# Nanobody edits against Salvia hispanica small ubiquitin-related modifier 2-like

Target sequence, possibly a single domain of the protein: MADAKIEISFKNQAGEQMYVRVKVSTEIKRLLKSYCIQKHLEYGTVDFYLEGIRVPRIGTIGQAGLKDDDIIDVVAPVFGGGPSNPSC

Starting nanobody, numbered sequentially along the chain: QVQLQESGGGLVQPGGSLTLSCAASGYTGIIDAMGWFRQAPGKENEGVAAIDYDGDIITYADSVKGRFTISRDNAKDTVYLRMNSLKPEDTAIYYCASLVYDRRLRKLILYWGQGTQVTVSS

Predicted structure:
């Protein structure tokens, strides 16, 4: 059970997708950072949403309720509002 | 010093297969993740696939999903990229990358190999 993996994807504003197979026991922060490394982004420069709701950065994949085939939308912060977000 | 030695590149026909390998040495910390990036002429460097030390997180670019498989052998500190159903669009220099935790700096540092050429053409 703890070793179960799901496959999810990240979809950016251009519609490009990246696929991830991840154990449900994995910390969400590790998942989000892996996307950023793969896309040459600094962690904290983008936001992540599932069905319009911000993906939590604390807890595990399973605790966040992420399911197989979920698509996480990746949104670049809008200049003027986004770069000053201290919480990432 | 951390050193990454890639091998396995070459010339292959469309539809063919290759397996790249990358061995890490010279590190003093913990290798957190290893993976592959590629750069085709006139294009930006893009991430291809990555795997963390425990195999908990495995990533693939959309363009290679279902065709490429990344794996690692922790006893040898080696990562493999099995590339099947190769297309001309996969032609690029493939770079191994390793994310190593440096305890003194309290940072993850990304190290790069020298690259290996993969050419897909008839």
């Amino acid at each position: 059970m703890a070793d179960a993996k799901i496959e999810i994807s990240f979809k950016n504003q251009a519609g490009e997708q990246m696929y991830v197979r991840v154990k449900v026991s994995t910390e969400i922060k590790r998942l989000l950072k892996s996307y950023c490394i793969q896309k040459h982004l600094e962690y904290g420069t983008v936001d992540f949403y599932l069905e319009g709701i911000r993906v939590p950065r604390i807890g595990t994949i399973g605790q966040a309720g992420l399911k197989d085939d979920d698509i996480i939308d990746v949104v670049a912060p809008v200049f003027g509002g986004g770069p000053s977000n201290p919480s990432c | 010093q951390v050193q990454l030695q890639e091998s396995g590149g070459g010339l292959v026909q469309p539809g063919g297969s290759l397996t790249l390998s990358c061995a890490a040495s010279g590190y003093t910390g913990i290798i957190d993740a290893m993976g592959w990036f590629r750069q085709a002429p006139g294009k930006e460097n893009e991430g291809v696939a990555a795997i963390d030390y425990d195999g908990d997180i495995i990533t693939y670019a959309d363009s290679v999903k279902g065709r490429f498989t990344i794996s690692r052998d922790n006893a040898k500190d080696t990562v493999y990229l099995r590339m099947n159903s190769l297309k001309p669009e996969d032609t690029a220099i493939y770079y191994c990358a390793s994310l190593v935790y440096d305890r003194r700096l309290r940072k993850l540092i990304l190290y790069w190999g020298q690259g290996t050429q993969v050419t897909v053409s008839s």

All structures and all judgements of binding came from computation, not measurement.

## CDR1 and CDR3 around the target helix

The first candidate, L99D, scored far below the starting design, which served as the initial reference. In CDR3, Leu99 had rested against Ile37 of the target helix, whereas the aspartate variant could not be placed reliably on the target. Exchanging a hydrophobic side chain for a charged one may have been costly in this particular sequence context.

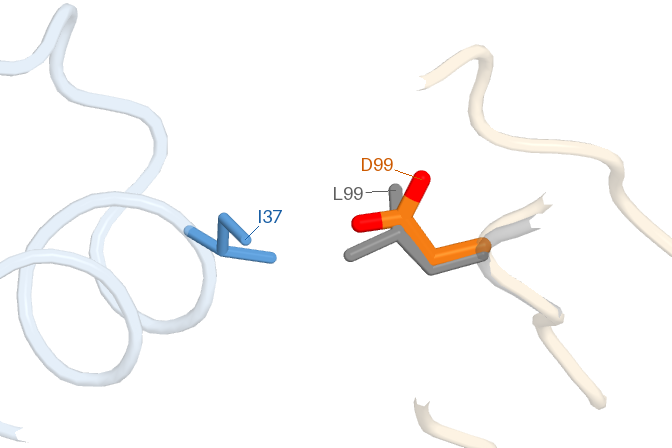
L99D overlaid on the earlier pose near target Ile37, with the old side chain gray, the new one orange and the target blue. Only one of the repeated predictions is pictured each time, with dashes for its possible hydrogen bonds; the text goes by what most predictions agree on, which may be fewer bonds.

A33L, in CDR1, was predicted to be tolerated, and the reference stayed unchanged. Ala33 had made no consistent contact, and the longer leucine only grazed target Ser34 and Ile37. Elsewhere, binder Ala50 and Ile57 gained packing against target Gln38 and Leu31, respectively. Binder Asn45 lost its backbone hydrogen bond to target His40, and binder Asp62 its packing against target Gln17, so gains and losses may have cancelled.

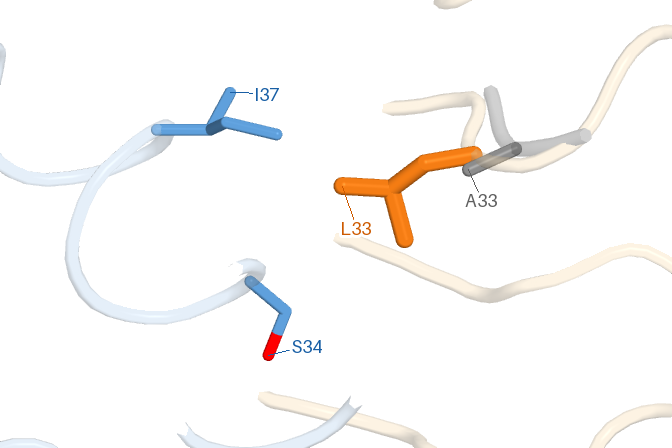
A33L with target Ser34 and Ile37.

With R103F, computed binding went down sharply. Arg103 in CDR3 had no persistent contact with the target, yet replacing it with phenylalanine left the complex without a dependable model. The contacts did not explain this result.

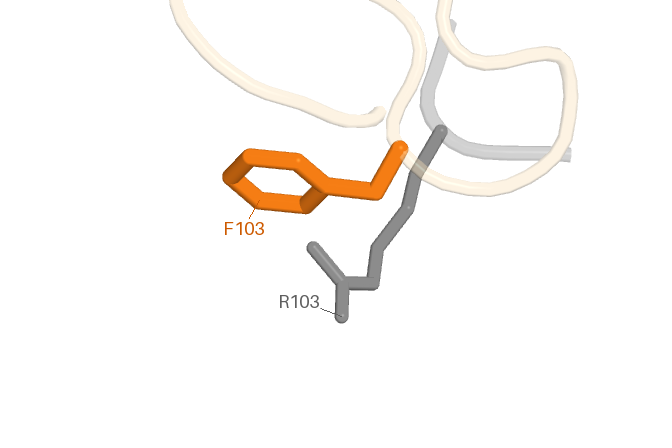
R103F, with no target residue near enough to be drawn.

A33L/V100I came out ahead in the prediction and became the reference. Leu33 now packed against target Ile37, a hydrophobic pairing that alanine had not offered, and binder Ile57 gained contact with target Leu31. Position 100 in CDR3 did not engage the target as either valine or isoleucine. Since A33L alone had been neutral, Ile100 presumably contributed indirectly, on its own or together with Leu33.

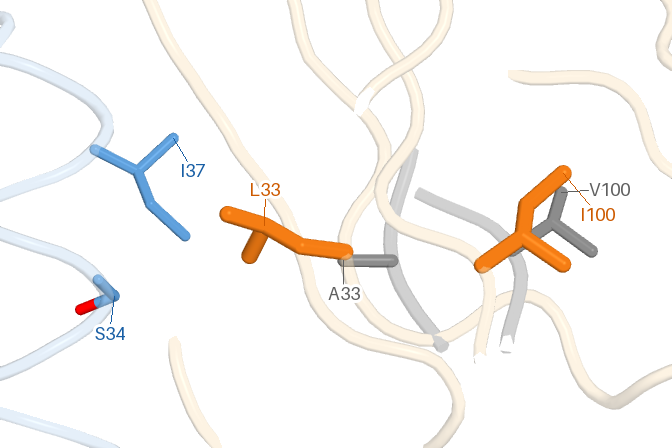
A33L/V100I with target Ser34 and Ile37.

## Acidic residues facing target Arg30 and Lys23

D52Q, in CDR2, was predicted to be severely damaging. Asp52 had formed a salt bridge with target Arg30, and no convincing pose emerged with glutamine. The edit both removed a charge and lengthened the side chain, so the loss could not be assigned to the salt bridge alone.

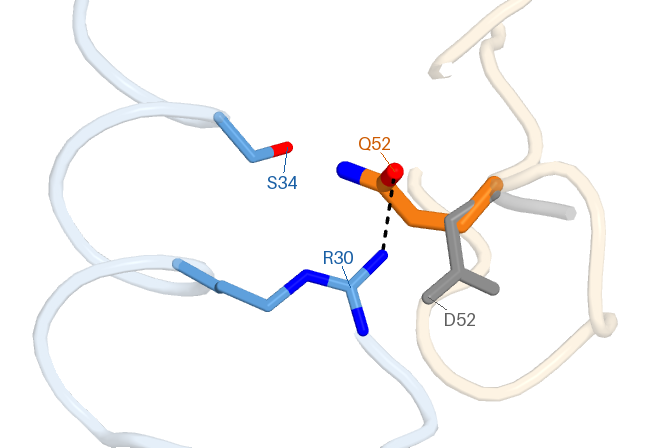
D52Q with target Arg30 and Ser34.

The D32P candidate underperformed by a wide margin in silico. In the reference, Asp32 of CDR1 also paired with target Arg30, while the proline variant had no well-defined placement. Proline cannot form that salt bridge and restricts the backbone, and either effect could have mattered.

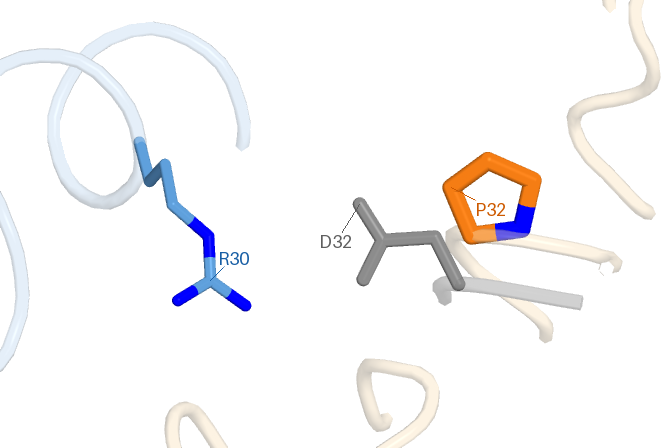
D32P with target Arg30.

Computed binding fell steeply with D56Q. Asp56 in CDR2 had held target Lys23 through a hydrogen bond between backbones, packing and a salt bridge. With glutamine the binding geometry became uncertain, suggesting that this site depended on the charge of aspartate, its short reach or both.

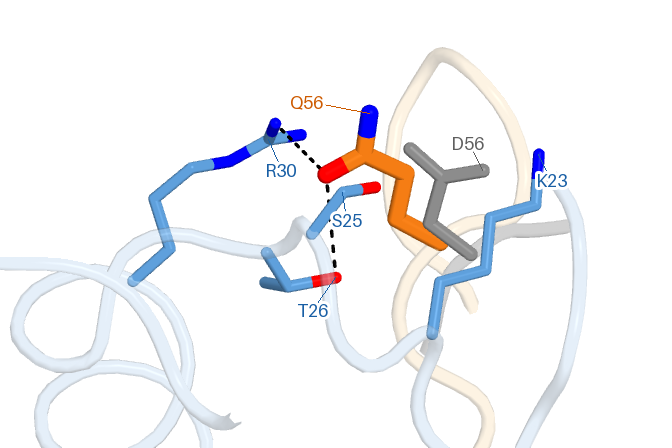
D56Q with target Lys23, Ser25, Thr26 and Arg30.

A50V/D52Q scored far below the reference. In CDR2, Ala50 had sat against target Gln38 and Asp52 had paired with target Arg30, but the candidate yielded no trustworthy complex. D52Q had already been damaging alone, so this showed only that valine at position 50 did not rescue it.

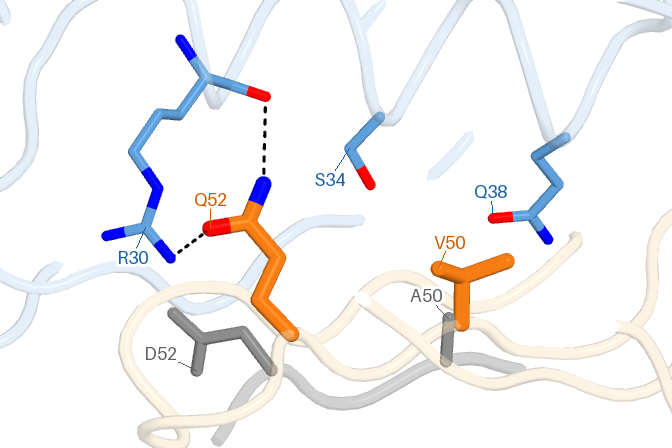
A50V/D52Q with target Arg30, Ser34 and Gln38.

## The margins of the interface

L99D, now made in the A33L/V100I background, was predicted to be advantageous and was carried forward. Leu99 only brushed target Ile37 in this reference, and aspartate did likewise. With binder Leu33 covering Ile37, the leucine at position 99 may have become dispensable. That would account for the contrast with the first candidate, although not for the gain itself.

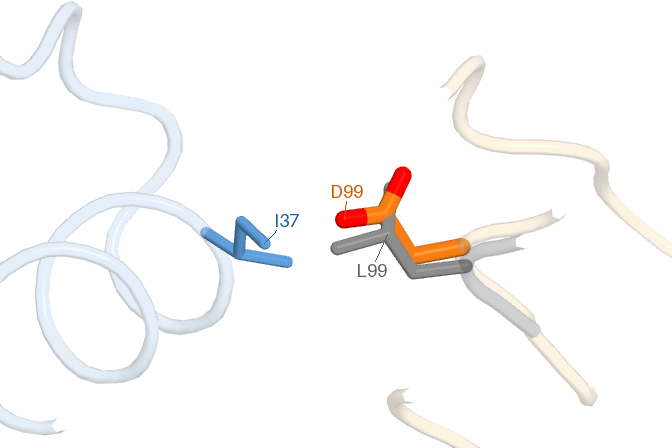
L99D with target Ile37.

Y53R outperformed the reference in silico and replaced it. Neither tyrosine nor arginine at this CDR2 position kept up a contact with the target, so no direct interaction accounted for the improvement.

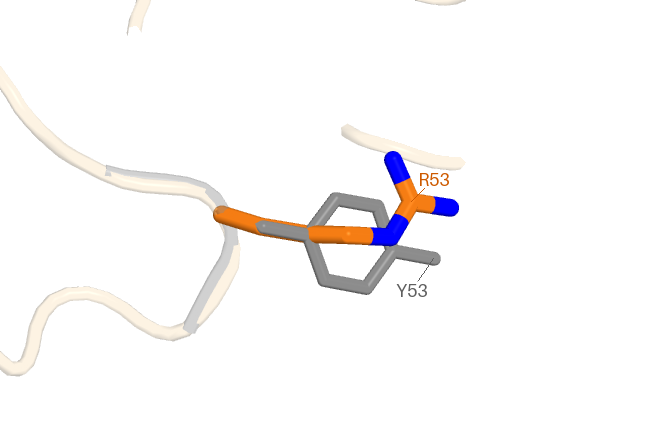
Y53R, with no target residue within drawing range.

## CDR2 and its neighbours between target strand and helix

D56E came out far behind in the prediction. Glu56 retained the backbone hydrogen bond and packing with target Lys23, but lost the salt bridge and instead hydrogen-bonded to target Thr26. Because the charge was unchanged, the extra methylene probably put the carboxylate in a less useful place.

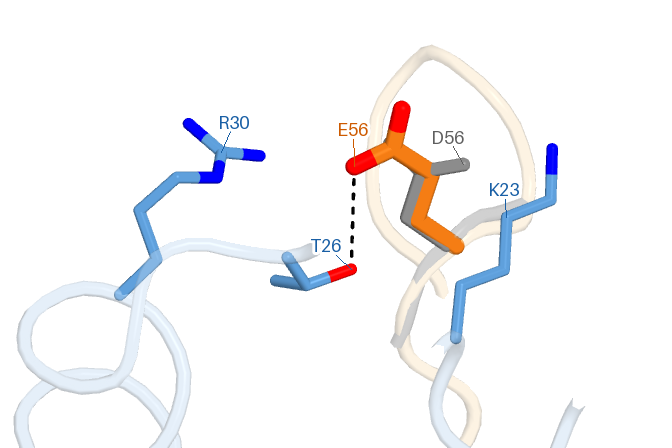
D56E with target Lys23, Thr26 and Arg30.

For I57S/D99L, computed binding went down heavily. Binder Ile57 had nestled against target Thr26, Arg30 and Leu31, while binder Asp99 had only skimmed target Ile37. The candidate could not be positioned with confidence. A small, polar serine would plausibly give up the isoleucine's packing, but D99L also undid an earlier gain, and their shares were not separated.

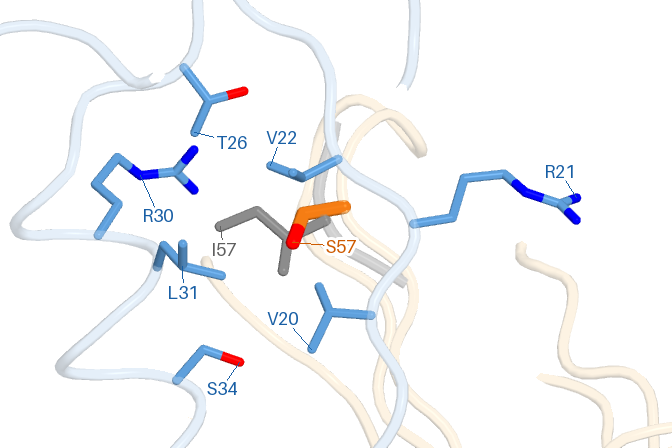
I57S overlaid on the earlier pose, among target residues including Val22, Thr26, Arg30 and Leu31.

D52S/R106G scored above the reference, and both edits were kept. Ser52 made only glancing contact with target Arg30, in place of the former salt bridge. Binder Asp56 switched its own salt bridge from target Lys23 to Arg30 and gained a hydrogen bond to target Thr26. Position 106 in CDR3 had no lasting contact before or after. The rearrangement may have compensated for the lost charge at position 52, although neither edit was tested alone.

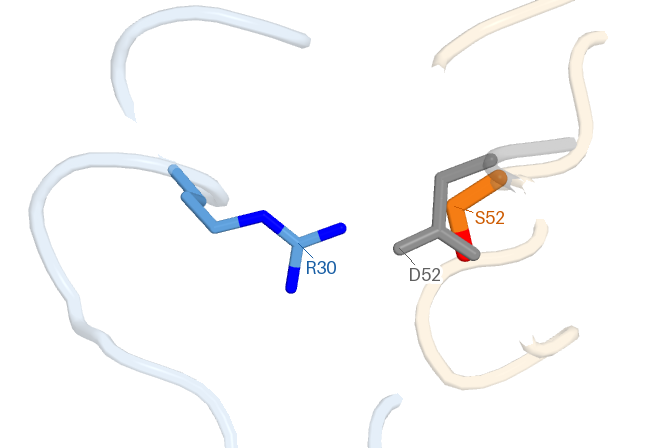
D52S with target Arg30.

The prediction for D56N was strongly damaging. Asparagine preserved the backbone hydrogen bond and packing with target Lys23, but lost the hydrogen bond to Thr26 and the salt bridge to Arg30. Binder Asp54 paired with Arg30 instead, while binder Asn45 and Asp62 lost backbone hydrogen bonds to target His40 and Gln17, respectively. Asparagine is close to aspartate in size but neutral. Taken with the glutamine and glutamate results, this implied that position 56 needed both a negative charge and a short side chain.

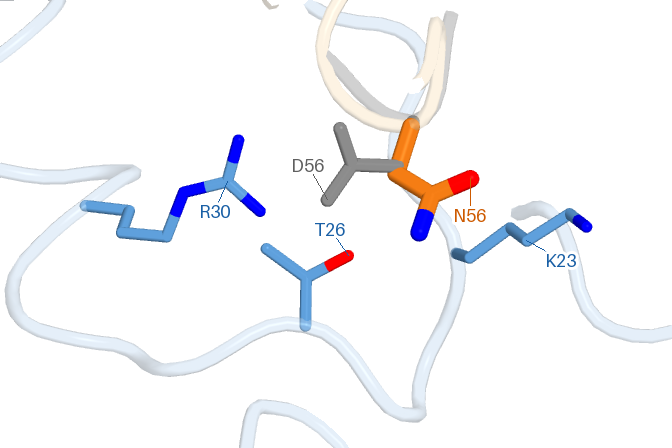
D56N with target Lys23, Thr26 and Arg30.

S52R/I57T greatly underperformed in silico. The reference had light contact between binder Ser52 and target Arg30, with binder Ile57 lying against target Thr26, Arg30 and Leu31. No reliable arrangement was found for the candidate. Arginine may have crowded or repelled Arg30, and threonine offers less hydrophobic surface than isoleucine, so either edit could have been responsible.

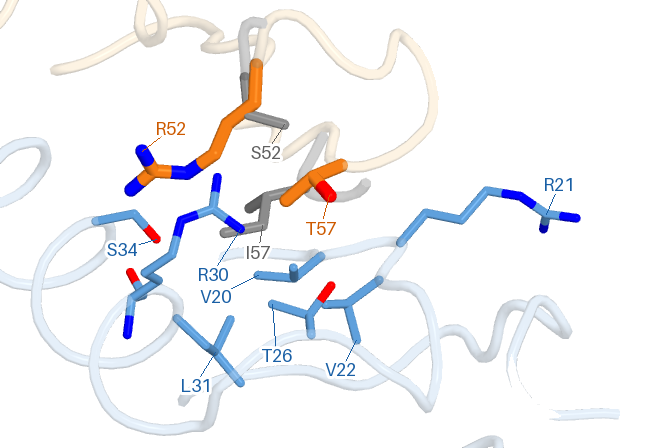
S52R/I57T overlaid on the earlier pose, among target residues including Thr26, Arg30, Leu31 and Ser34.

D32Y/I109T finished far behind the reference in the prediction. Tyr32 made no stable contact to replace the aspartate's salt bridge with target Arg30, and position 109 in CDR3 had none in either form. Binder Phe37 also lost its packing against target Ile37, and binder Asn45 its hydrogen bonding to target His40. Like D32P, this was consistent with a role for the charge at position 32, although an indirect effect of I109T remained possible.

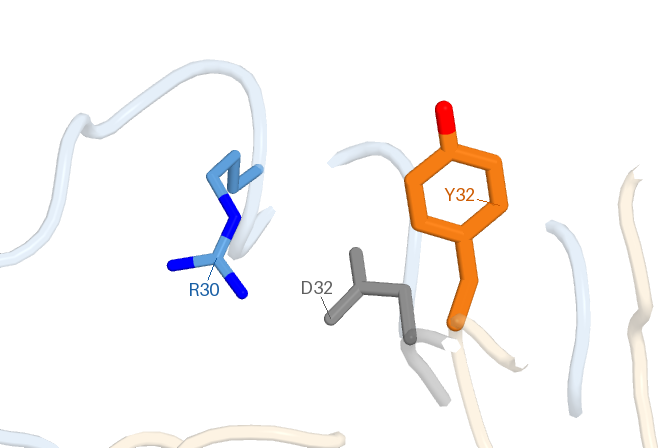
D32Y with target Arg30.

With S52H, computed binding went up, and the candidate became the reference. Where serine had scarcely reached target Arg30, histidine formed a hydrogen bond with Ser34 on the same helix. That bond may have outweighed the loss of a salt bridge between binder Lys65 and target Glu7. Glutamine can also form hydrogen bonds but had been damaging in an earlier background, so ring geometry or the surrounding sequence probably mattered.

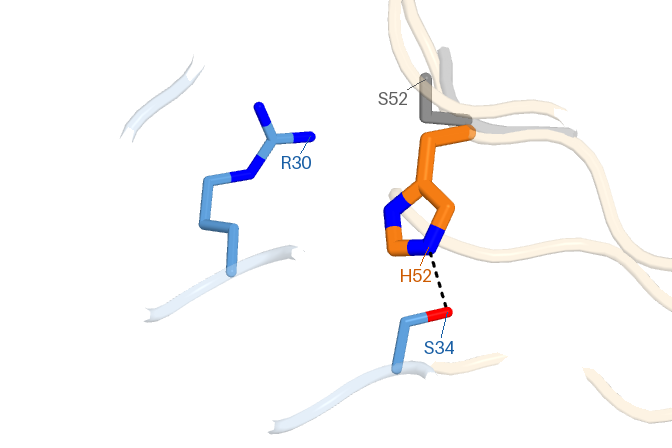
S52H with target Arg30 and Ser34.

## The whole interface

The best design carried A33L/D52H/Y53R/L99D/V100I/R106G. It scored far above the starting nanobody, and its interface was predicted with confidence.

Final sequence: QVQLQESGGGLVQPGGSLTLSCAASGYTGIIDLMGWFRQAPGKENEGVAAIHRDGDIITYADSVKGRFTISRDNAKDTVYLRMNSLKPEDTAIYYCASDIYDRRLGKLILYWGQGTQVTVSS

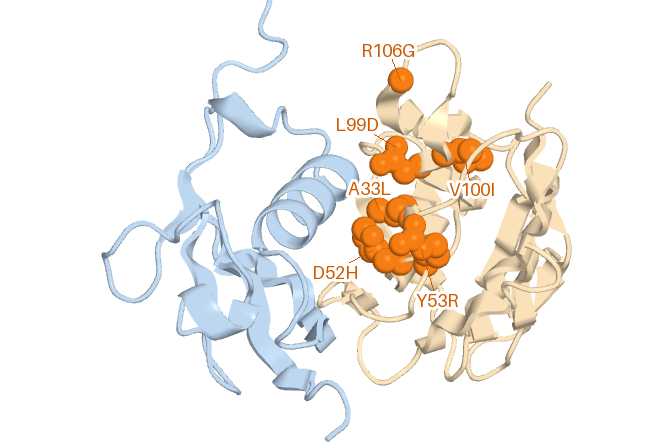
The final complex, with the target pale blue, the binder pale orange and side chains that differ from the start shown as orange spheres.

The predictions favored a binder that engaged both a strand and the helix of the target. Binder Asp56, Ile58, Tyr60 and Asp62 paired backbone to backbone with target Lys23, Arg21, Tyr19 and Gln17. The nonpolar binder residues Leu33, Phe37, Ala50, Leu110 and Trp112 covered the target patch of Ile37, Gln38 and His40, supported by hydrogen bonds from binder Asn45, Gly47 and Thr59. Most of these positions were never edited, so their preferences remained untested.

Around target Arg30, the predictions favored aspartate at binder position 56 most clearly. They also pointed to an acidic residue at 32, a hydrophobic one such as isoleucine at 57, and histidine at 52 to reach target Ser34. They disfavored lengthening or neutralizing Asp56, proline at 32, glutamine at 52 and phenylalanine at 103, as well as the paired edits that made position 57 small and polar. Aspartate at 99 was favored only once Leu33 and Ile100 were present, which suggested keeping target Ile37 under hydrophobic cover before placing a charge beside it.